The starting design was a nanobody against a DUF1902 domain-containing protein from Cyanophyceae. Residues are numbered sequentially along each chain, not by an antibody scheme.

Target: MERVVKNVSMVNPHRYKVEAFWDQDAEVWIAQSEDVAGLVTESPTLEELTLKLKQMIPELLVANHLITPNTRQSITFELTTRREEYISVA

Starting design: QVQLQESGGGLVQPGGSLRLSCAASGFTFSKYLMSWVRQAPGEGREWVSYISASGRFTYYADSVKGRFTIARDNVKNTLYLLMDSLKSDDTAVYYCARRSRGAVLVIDVSDYDVWGQGTQVTVSS

Every structure and binding outcome here was computed, not measured. The binder's CDR3 lay along the target strand carrying Val40, Thr41 and Glu42 and reached the helix bearing Lys52, Met56 and Leu60. CDR2 hydrogen-bonded to target Asp23 and Gln32. Each variant was compared with its parent, the best design up to that point.

## Variant 1: Val104Tyr

Val104 in CDR3 touched the target only through a backbone hydrogen bond to Thr41. After Val104Tyr, the binder was predicted to bind tighter, and this variant became the parent. Tyrosine kept that bond, rested against target Lys52, Gln55, Met56 and Glu59, and hydrogen-bonded to Glu59. Its ring probably helped by reaching a helix that valine could not.

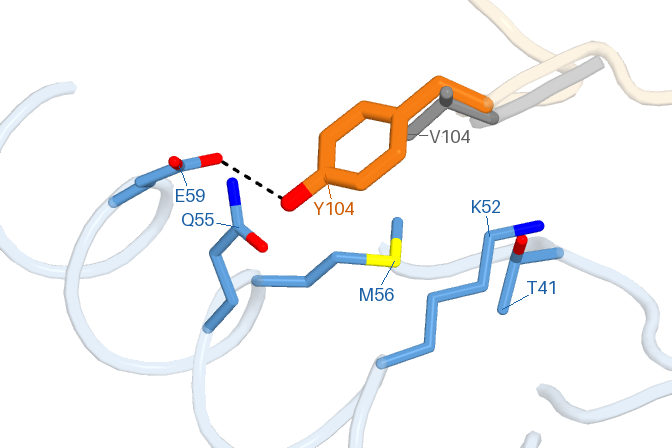
Val104Tyr, with the old side chain gray, the new one orange, and target Thr41, Lys52, Gln55, Met56 and Glu59 blue. Dashes in these pictures mark polar contacts in a single prediction; the discussion ignores those that don't recur across predictions.

## Variant 2: Ser52Leu, Tyr104Val, Ile107Gln

Ser52 hydrogen-bonded to target Asp23, Tyr104 covered the helix, and Ile107 touched target Gly38. With these replacements in place, the binder was predicted to fall far short of the parent. No reliable pose emerged. Losing the tyrosine presumably contributed, but the other effects could not be separated.

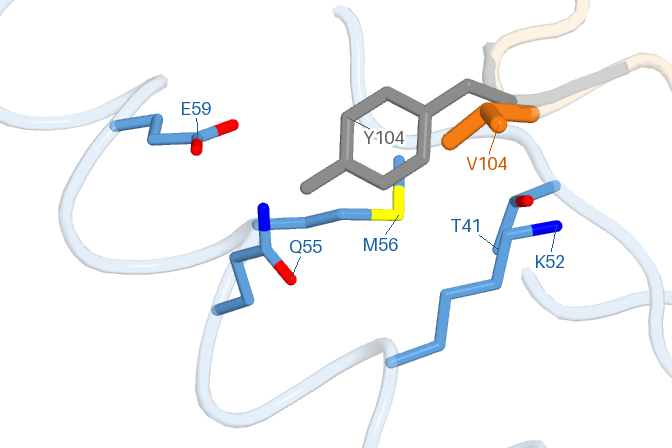
Tyr104Val, laid onto the parent's pose, near target Gln55, Met56 and Glu59.

## Variant 3: Arg56Glu, Val106Ile, Ser110Asp

Arg56 formed a salt bridge with target Glu84, Val106 paired backbones with target Val40, and Ser110 had no lasting contact. For this combination, the predicted binding verdict was unfavorable. Ile106 kept the pairing and added contact with target Thr41, while neither new acid engaged. The lost salt bridge was a plausible cause, though untested alone.

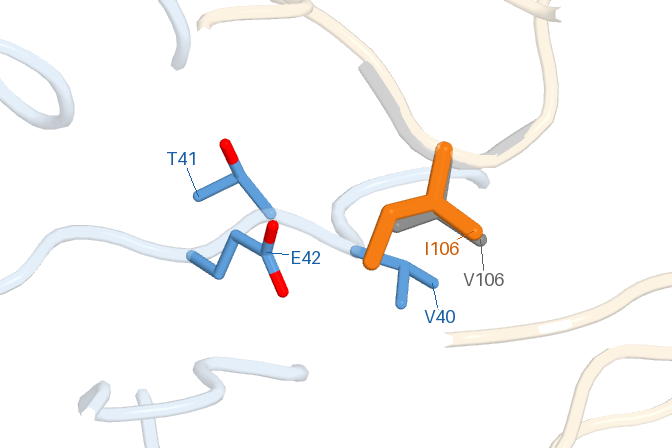
Val106Ile beside target Val40, Thr41 and Glu42.

## Variant 4: Ser52Met, Thr58Met, Tyr104Phe

Ser52 and Tyr104 hydrogen-bonded to target Asp23 and Glu59 respectively, and Thr58 grazed target Gln32. After these replacements, modelled binding was far looser, and the binder could not be placed with confidence. Phenylalanine lacks tyrosine's hydroxyl and methionine is much bulkier than serine, so both bonds may have been lost.

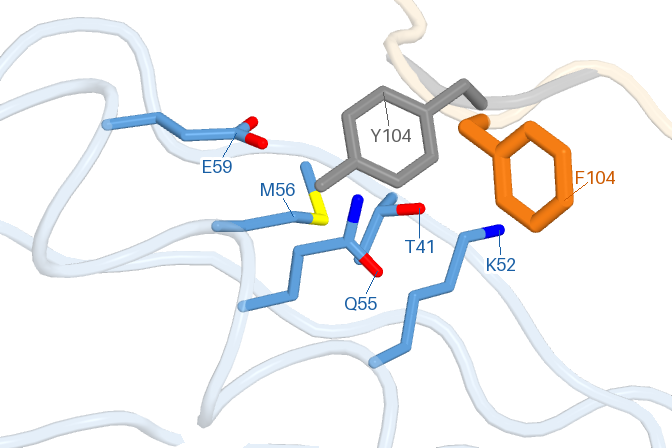
Tyr104Phe, superimposed on the parent's pose, near target Met56 and Glu59.

## Variant 5: Tyr104Met

Tyr104 lay across the target helix from Lys52 to Glu59. With Tyr104Met in place, the binder was expected to underperform the parent. Methionine kept the backbone bond and touched target Lys52 and Met56, but lost Gln55 and Glu59. Hydrophobic contact alone apparently could not stand in for a ring with a polar group.

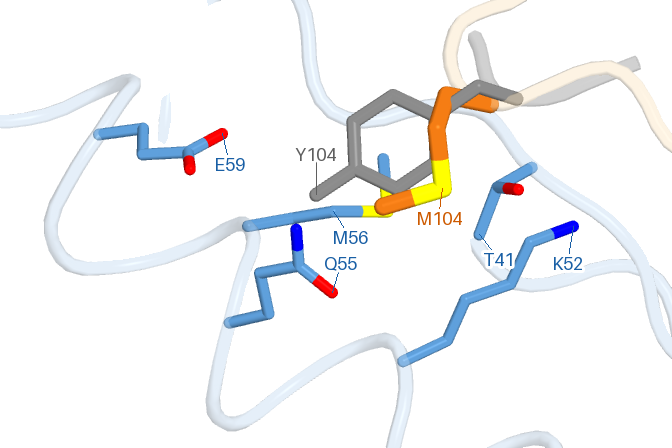
Tyr104Met with target Lys52, Gln55, Met56 and Glu59.

## Variant 6: Tyr104Trp

Tyr104 offered the helix both a ring and a hydrogen-bond donor. For Tyr104Trp, the computed verdict was neutral, and tyrosine stayed. Tryptophan covered target Lys52, Gln55 and Met56 and still bonded to Glu59, suggesting that its indole could do the same two jobs.

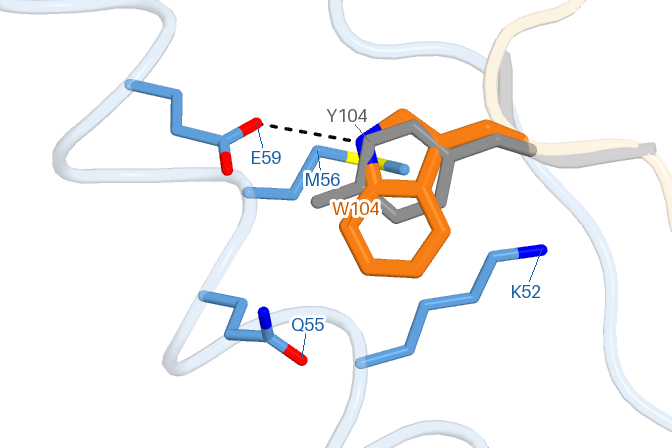
Tyr104Trp with target Lys52, Gln55, Met56 and Glu59.

## Variant 7: Val106Phe, Ile107Glu

Val106 paired with target Val40, and Ile107 leaned on target Gly38. After both replacements, the binder was predicted to bind far more loosely. Its pose was too uncertain to reveal why. A bulky ring may have disturbed the strand pairing, or a charge may have been unsuited to a nonpolar contact.

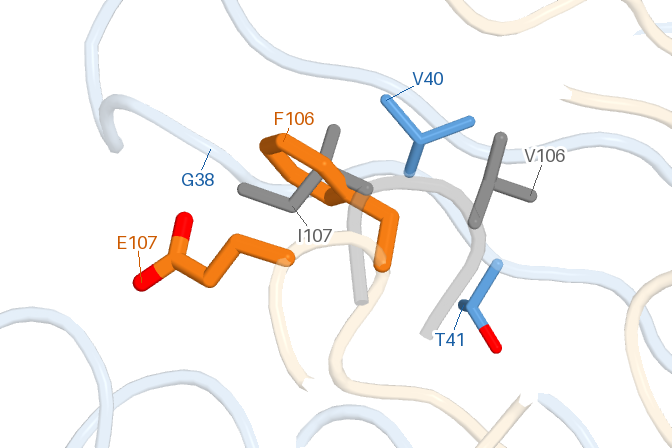
Val106Phe and Ile107Glu with target Gly38, Val40 and Thr41.

## Variant 8: Ala53Gly

Ala53 in CDR2 touched target Ala26 and bonded through its backbone to target Asp23. With Ala53Gly in place, the binder was predicted to outbind the parent, and glycine was carried forward. The backbone bond survived. Binder Ser30 and Phe57 gained contact with target Asp25 and Asp23 respectively, and binder Lys31 formed a salt bridge with target Glu27. Removing the methyl perhaps let CDR1 and CDR2 settle closer.

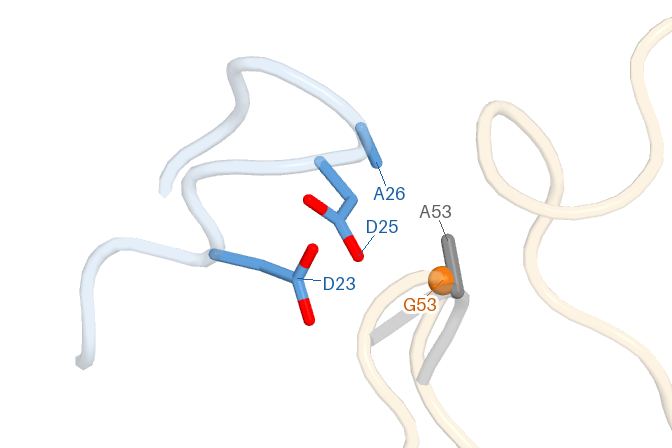
Ala53Gly beside target Asp23, Asp25 and Ala26.

## Variant 9: Phe57Gly, Ala103Gly

Phe57 rested on target Phe21 and Asp23, while the Ala103 backbone bonded to target Lys52. For this pair, the predicted verdict was favorable, and both were kept. Gly57 hardly reached the target, but the backbones of binder Gly102 and Gly103 gained bonds to target Glu42, as did that of Thr58 to target Gln32. Added flexibility may have allowed these bonds, though neither replacement was isolated.

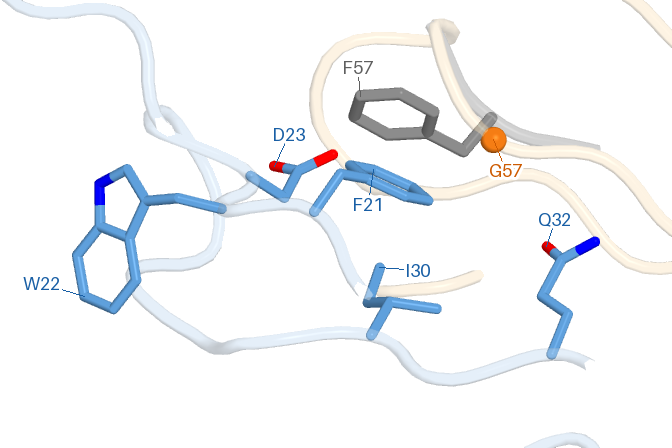
Phe57Gly with target Phe21, Asp23, Ile30 and Gln32.

## Variant 10: Tyr50His, Leu105Asp

Tyr50 bonded to target Gln32 and touched Val40, while Leu105 sat against target Met56 and Leu60. After these replacements, predicted binding was far weaker, with no dependable pose. Pressing aspartate against a hydrophobic patch would probably be costly, although histidine may have shared the blame.

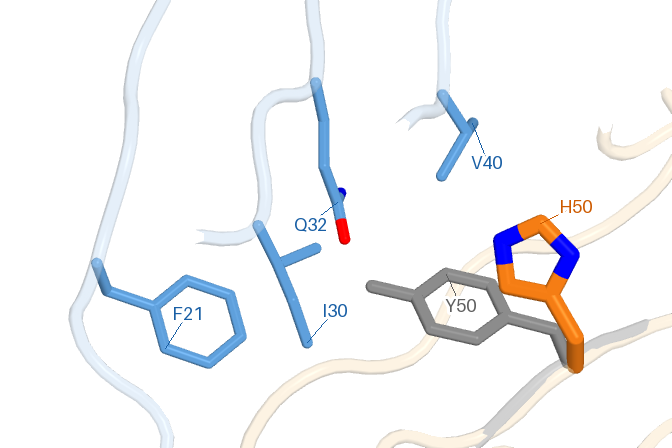
Tyr50His, overlaid on the parent's pose, near target Ile30, Gln32 and Val40.

## Variant 11: Leu33Ser, Gly57Phe, Arg101Pro

Leu33 in CDR1 touched target Ile30, Gly57 skimmed target Phe21 and Gln32, and Arg101 bonded to the backbone of target Ala26. With all three replaced, the modelled binder appeared to outbind the parent and took its place. Ser33 and Tyr50 now hydrogen-bonded to target Glu42, the restored Phe57 covered target Ile30, Gln32 and Val40, and Leu105 reached target Leu39. Pro101 made no lasting contact, Tyr50 lost its bond to target Gln32 and contact with Val40, and Gly53 released target Asp23. The gains seemingly outweighed the losses, but no single replacement could be credited.

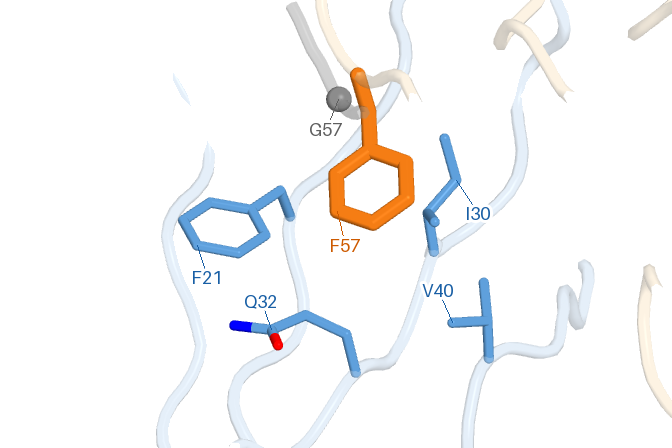
Gly57Phe with target Phe21, Ile30, Gln32 and Val40.

## Variant 12: Tyr50Phe

Tyr50 both touched and hydrogen-bonded to target Glu42. For Tyr50Phe, the computed binding verdict was neutral, so the parent stood. The ring kept its contact without the bond, suggesting that the hydroxyl was dispensable where Glu42 had other polar partners.

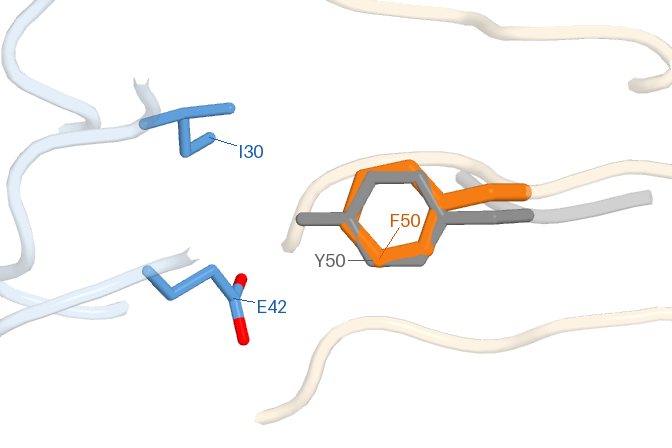
Tyr50Phe beside target Ile30 and Glu42.

## Variant 13: Ser30Lys, Ser52Lys, Arg99Lys

Ser30 touched target Asp25, Ser52 bonded to target Asp23, and Arg99 formed a salt bridge with target Glu42. After the three lysines went in, the binder was expected to bind far more loosely, and its placement was unresolved. Positive charge near these acids was apparently not enough, perhaps because side-chain length and shape also mattered.

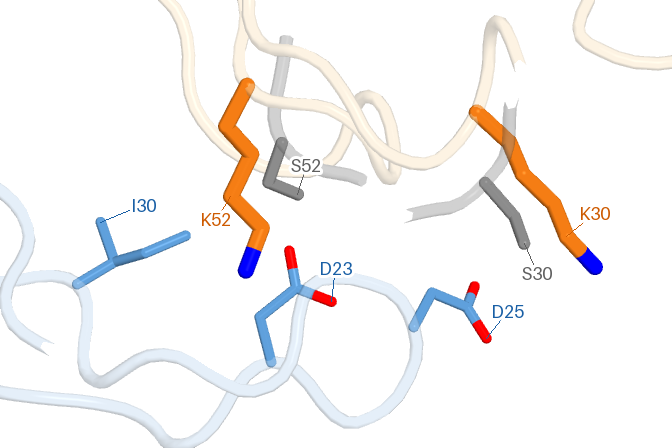
Ser52Lys and Ser30Lys with target Asp23, Asp25 and Ile30.

## Variant 14: Arg99Ile, Tyr104His

Arg99 paired with target Glu42, and Tyr104 by now hydrogen-bonded to both target Gln55 and Glu59. With these replacements in place, the binder was predicted to underperform the parent by a wide margin. Ile99 touched Glu42 without a salt bridge, and His104 kept the Glu59 bond but lost Gln55. Binder Phe57 also left target Gln32 and Val40. Lost charge pairing and the smaller ring could both have contributed.

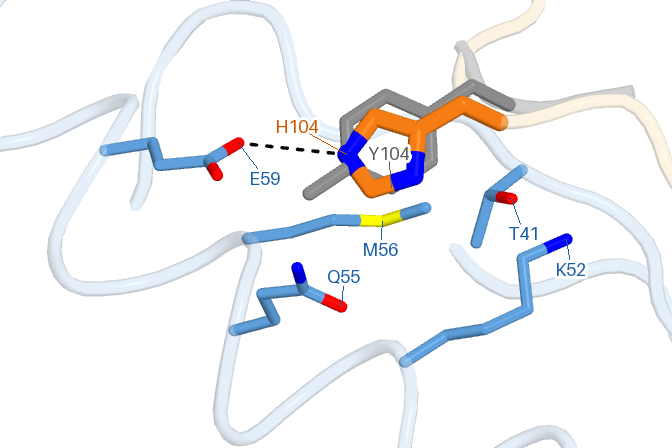
Tyr104His with target Gln55, Met56 and Glu59.

## Variant 15: Lys31Ala

In this parent, Lys31 only brushed target Asp25, Ala26 and Glu27. For Lys31Ala, the predicted verdict was neutral, and lysine was retained. Alanine still grazed Asp25 and Ala26, so the long charged side chain probably added little here.

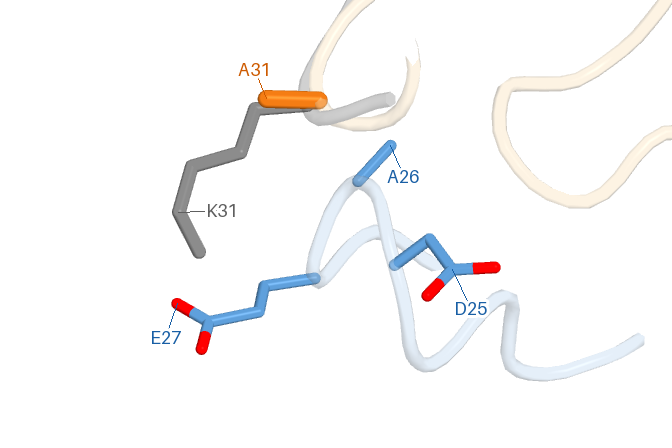
Lys31Ala near target Asp25, Ala26 and Glu27.

## Variant 16: Lys31Tyr, Tyr104Leu

Lys31 lay at the rim, whereas Tyr104 bonded to target Gln55 and Glu59. After both replacements, computed binding was far looser. Tyr31 stayed peripheral, Leu104 touched target Lys52 and Met56 but lost both helix bonds, and Phe57 slipped off target Val40. The resemblance to Tyr104Met pointed toward position 104, without excluding a cost at 31.

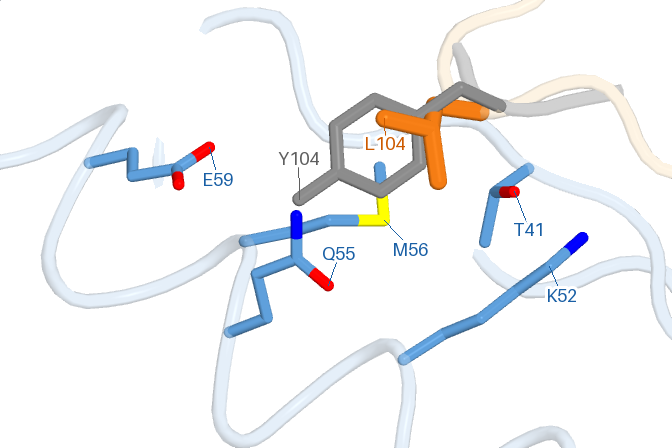
Tyr104Leu with target Lys52, Gln55, Met56 and Glu59.

## Variant 17: Phe57Tyr, Leu105Asn

Phe57 covered target Ile30, Gln32 and Val40, and Leu105 nestled among target Leu39, Met56 and Leu60. With this pair replaced, the binder was expected to underperform the parent. Tyr57 shifted toward target Phe21 and Asp23. Asn105 bonded to the backbone of target Gly38 but lost both target leucines, plausibly a poor trade, though the replacements were not separated.

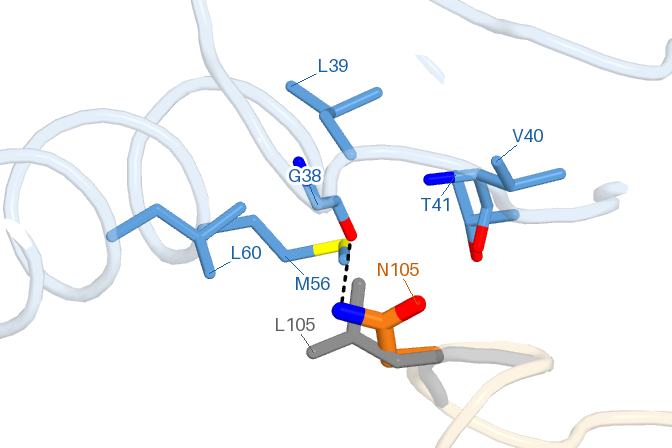
Leu105Asn with target Gly38, Leu39, Met56 and Leu60.

## What the predictions favored

Variant 11 was the best design, with predicted binding far better than the start. It carried Leu33Ser, Ala53Gly, Arg101Pro, Ala103Gly and Val104Tyr.

Final design: QVQLQESGGGLVQPGGSLRLSCAASGFTFSKYSMSWVRQAPGEGREWVSYISGSGRFTYYADSVKGRFTIARDNVKNTLYLLMDSLKSDDTAVYYCARRSPGGYLVIDVSDYDVWGQGTQVTVSS

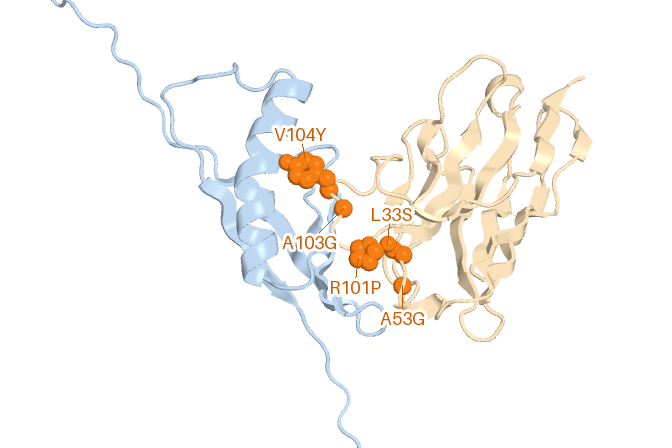
The final complex, with the target pale blue, the binder pale orange and side chains that differ from the start as orange spheres.

In CDR3, the predictions favored a large aromatic hydrogen-bond donor at 104, tyrosine or tryptophan, to cover the target helix and reach Glu59. Around it, the best design kept hydrophobic Leu105 against target Leu39, Met56 and Leu60, compact Val106 paired with target Val40, and Arg99 joined by Ser33 at target Glu42. In CDR2, they favored glycine at 53, alongside small polar Ser52 and Ser54 at target Asp23, positive Arg56 at target Glu84, and Phe57 over target Ile30 and Val40. The Lys31 side chain and Tyr50 hydroxyl appeared optional.

The predictions argued most directly against valine or methionine at 104. On evidence from combined replacements only, they also disfavored leucine at 104, bulk at 52, a ring at 106, polar or charged residues at 105 and 107, and giving up the arginine at 56 or 99.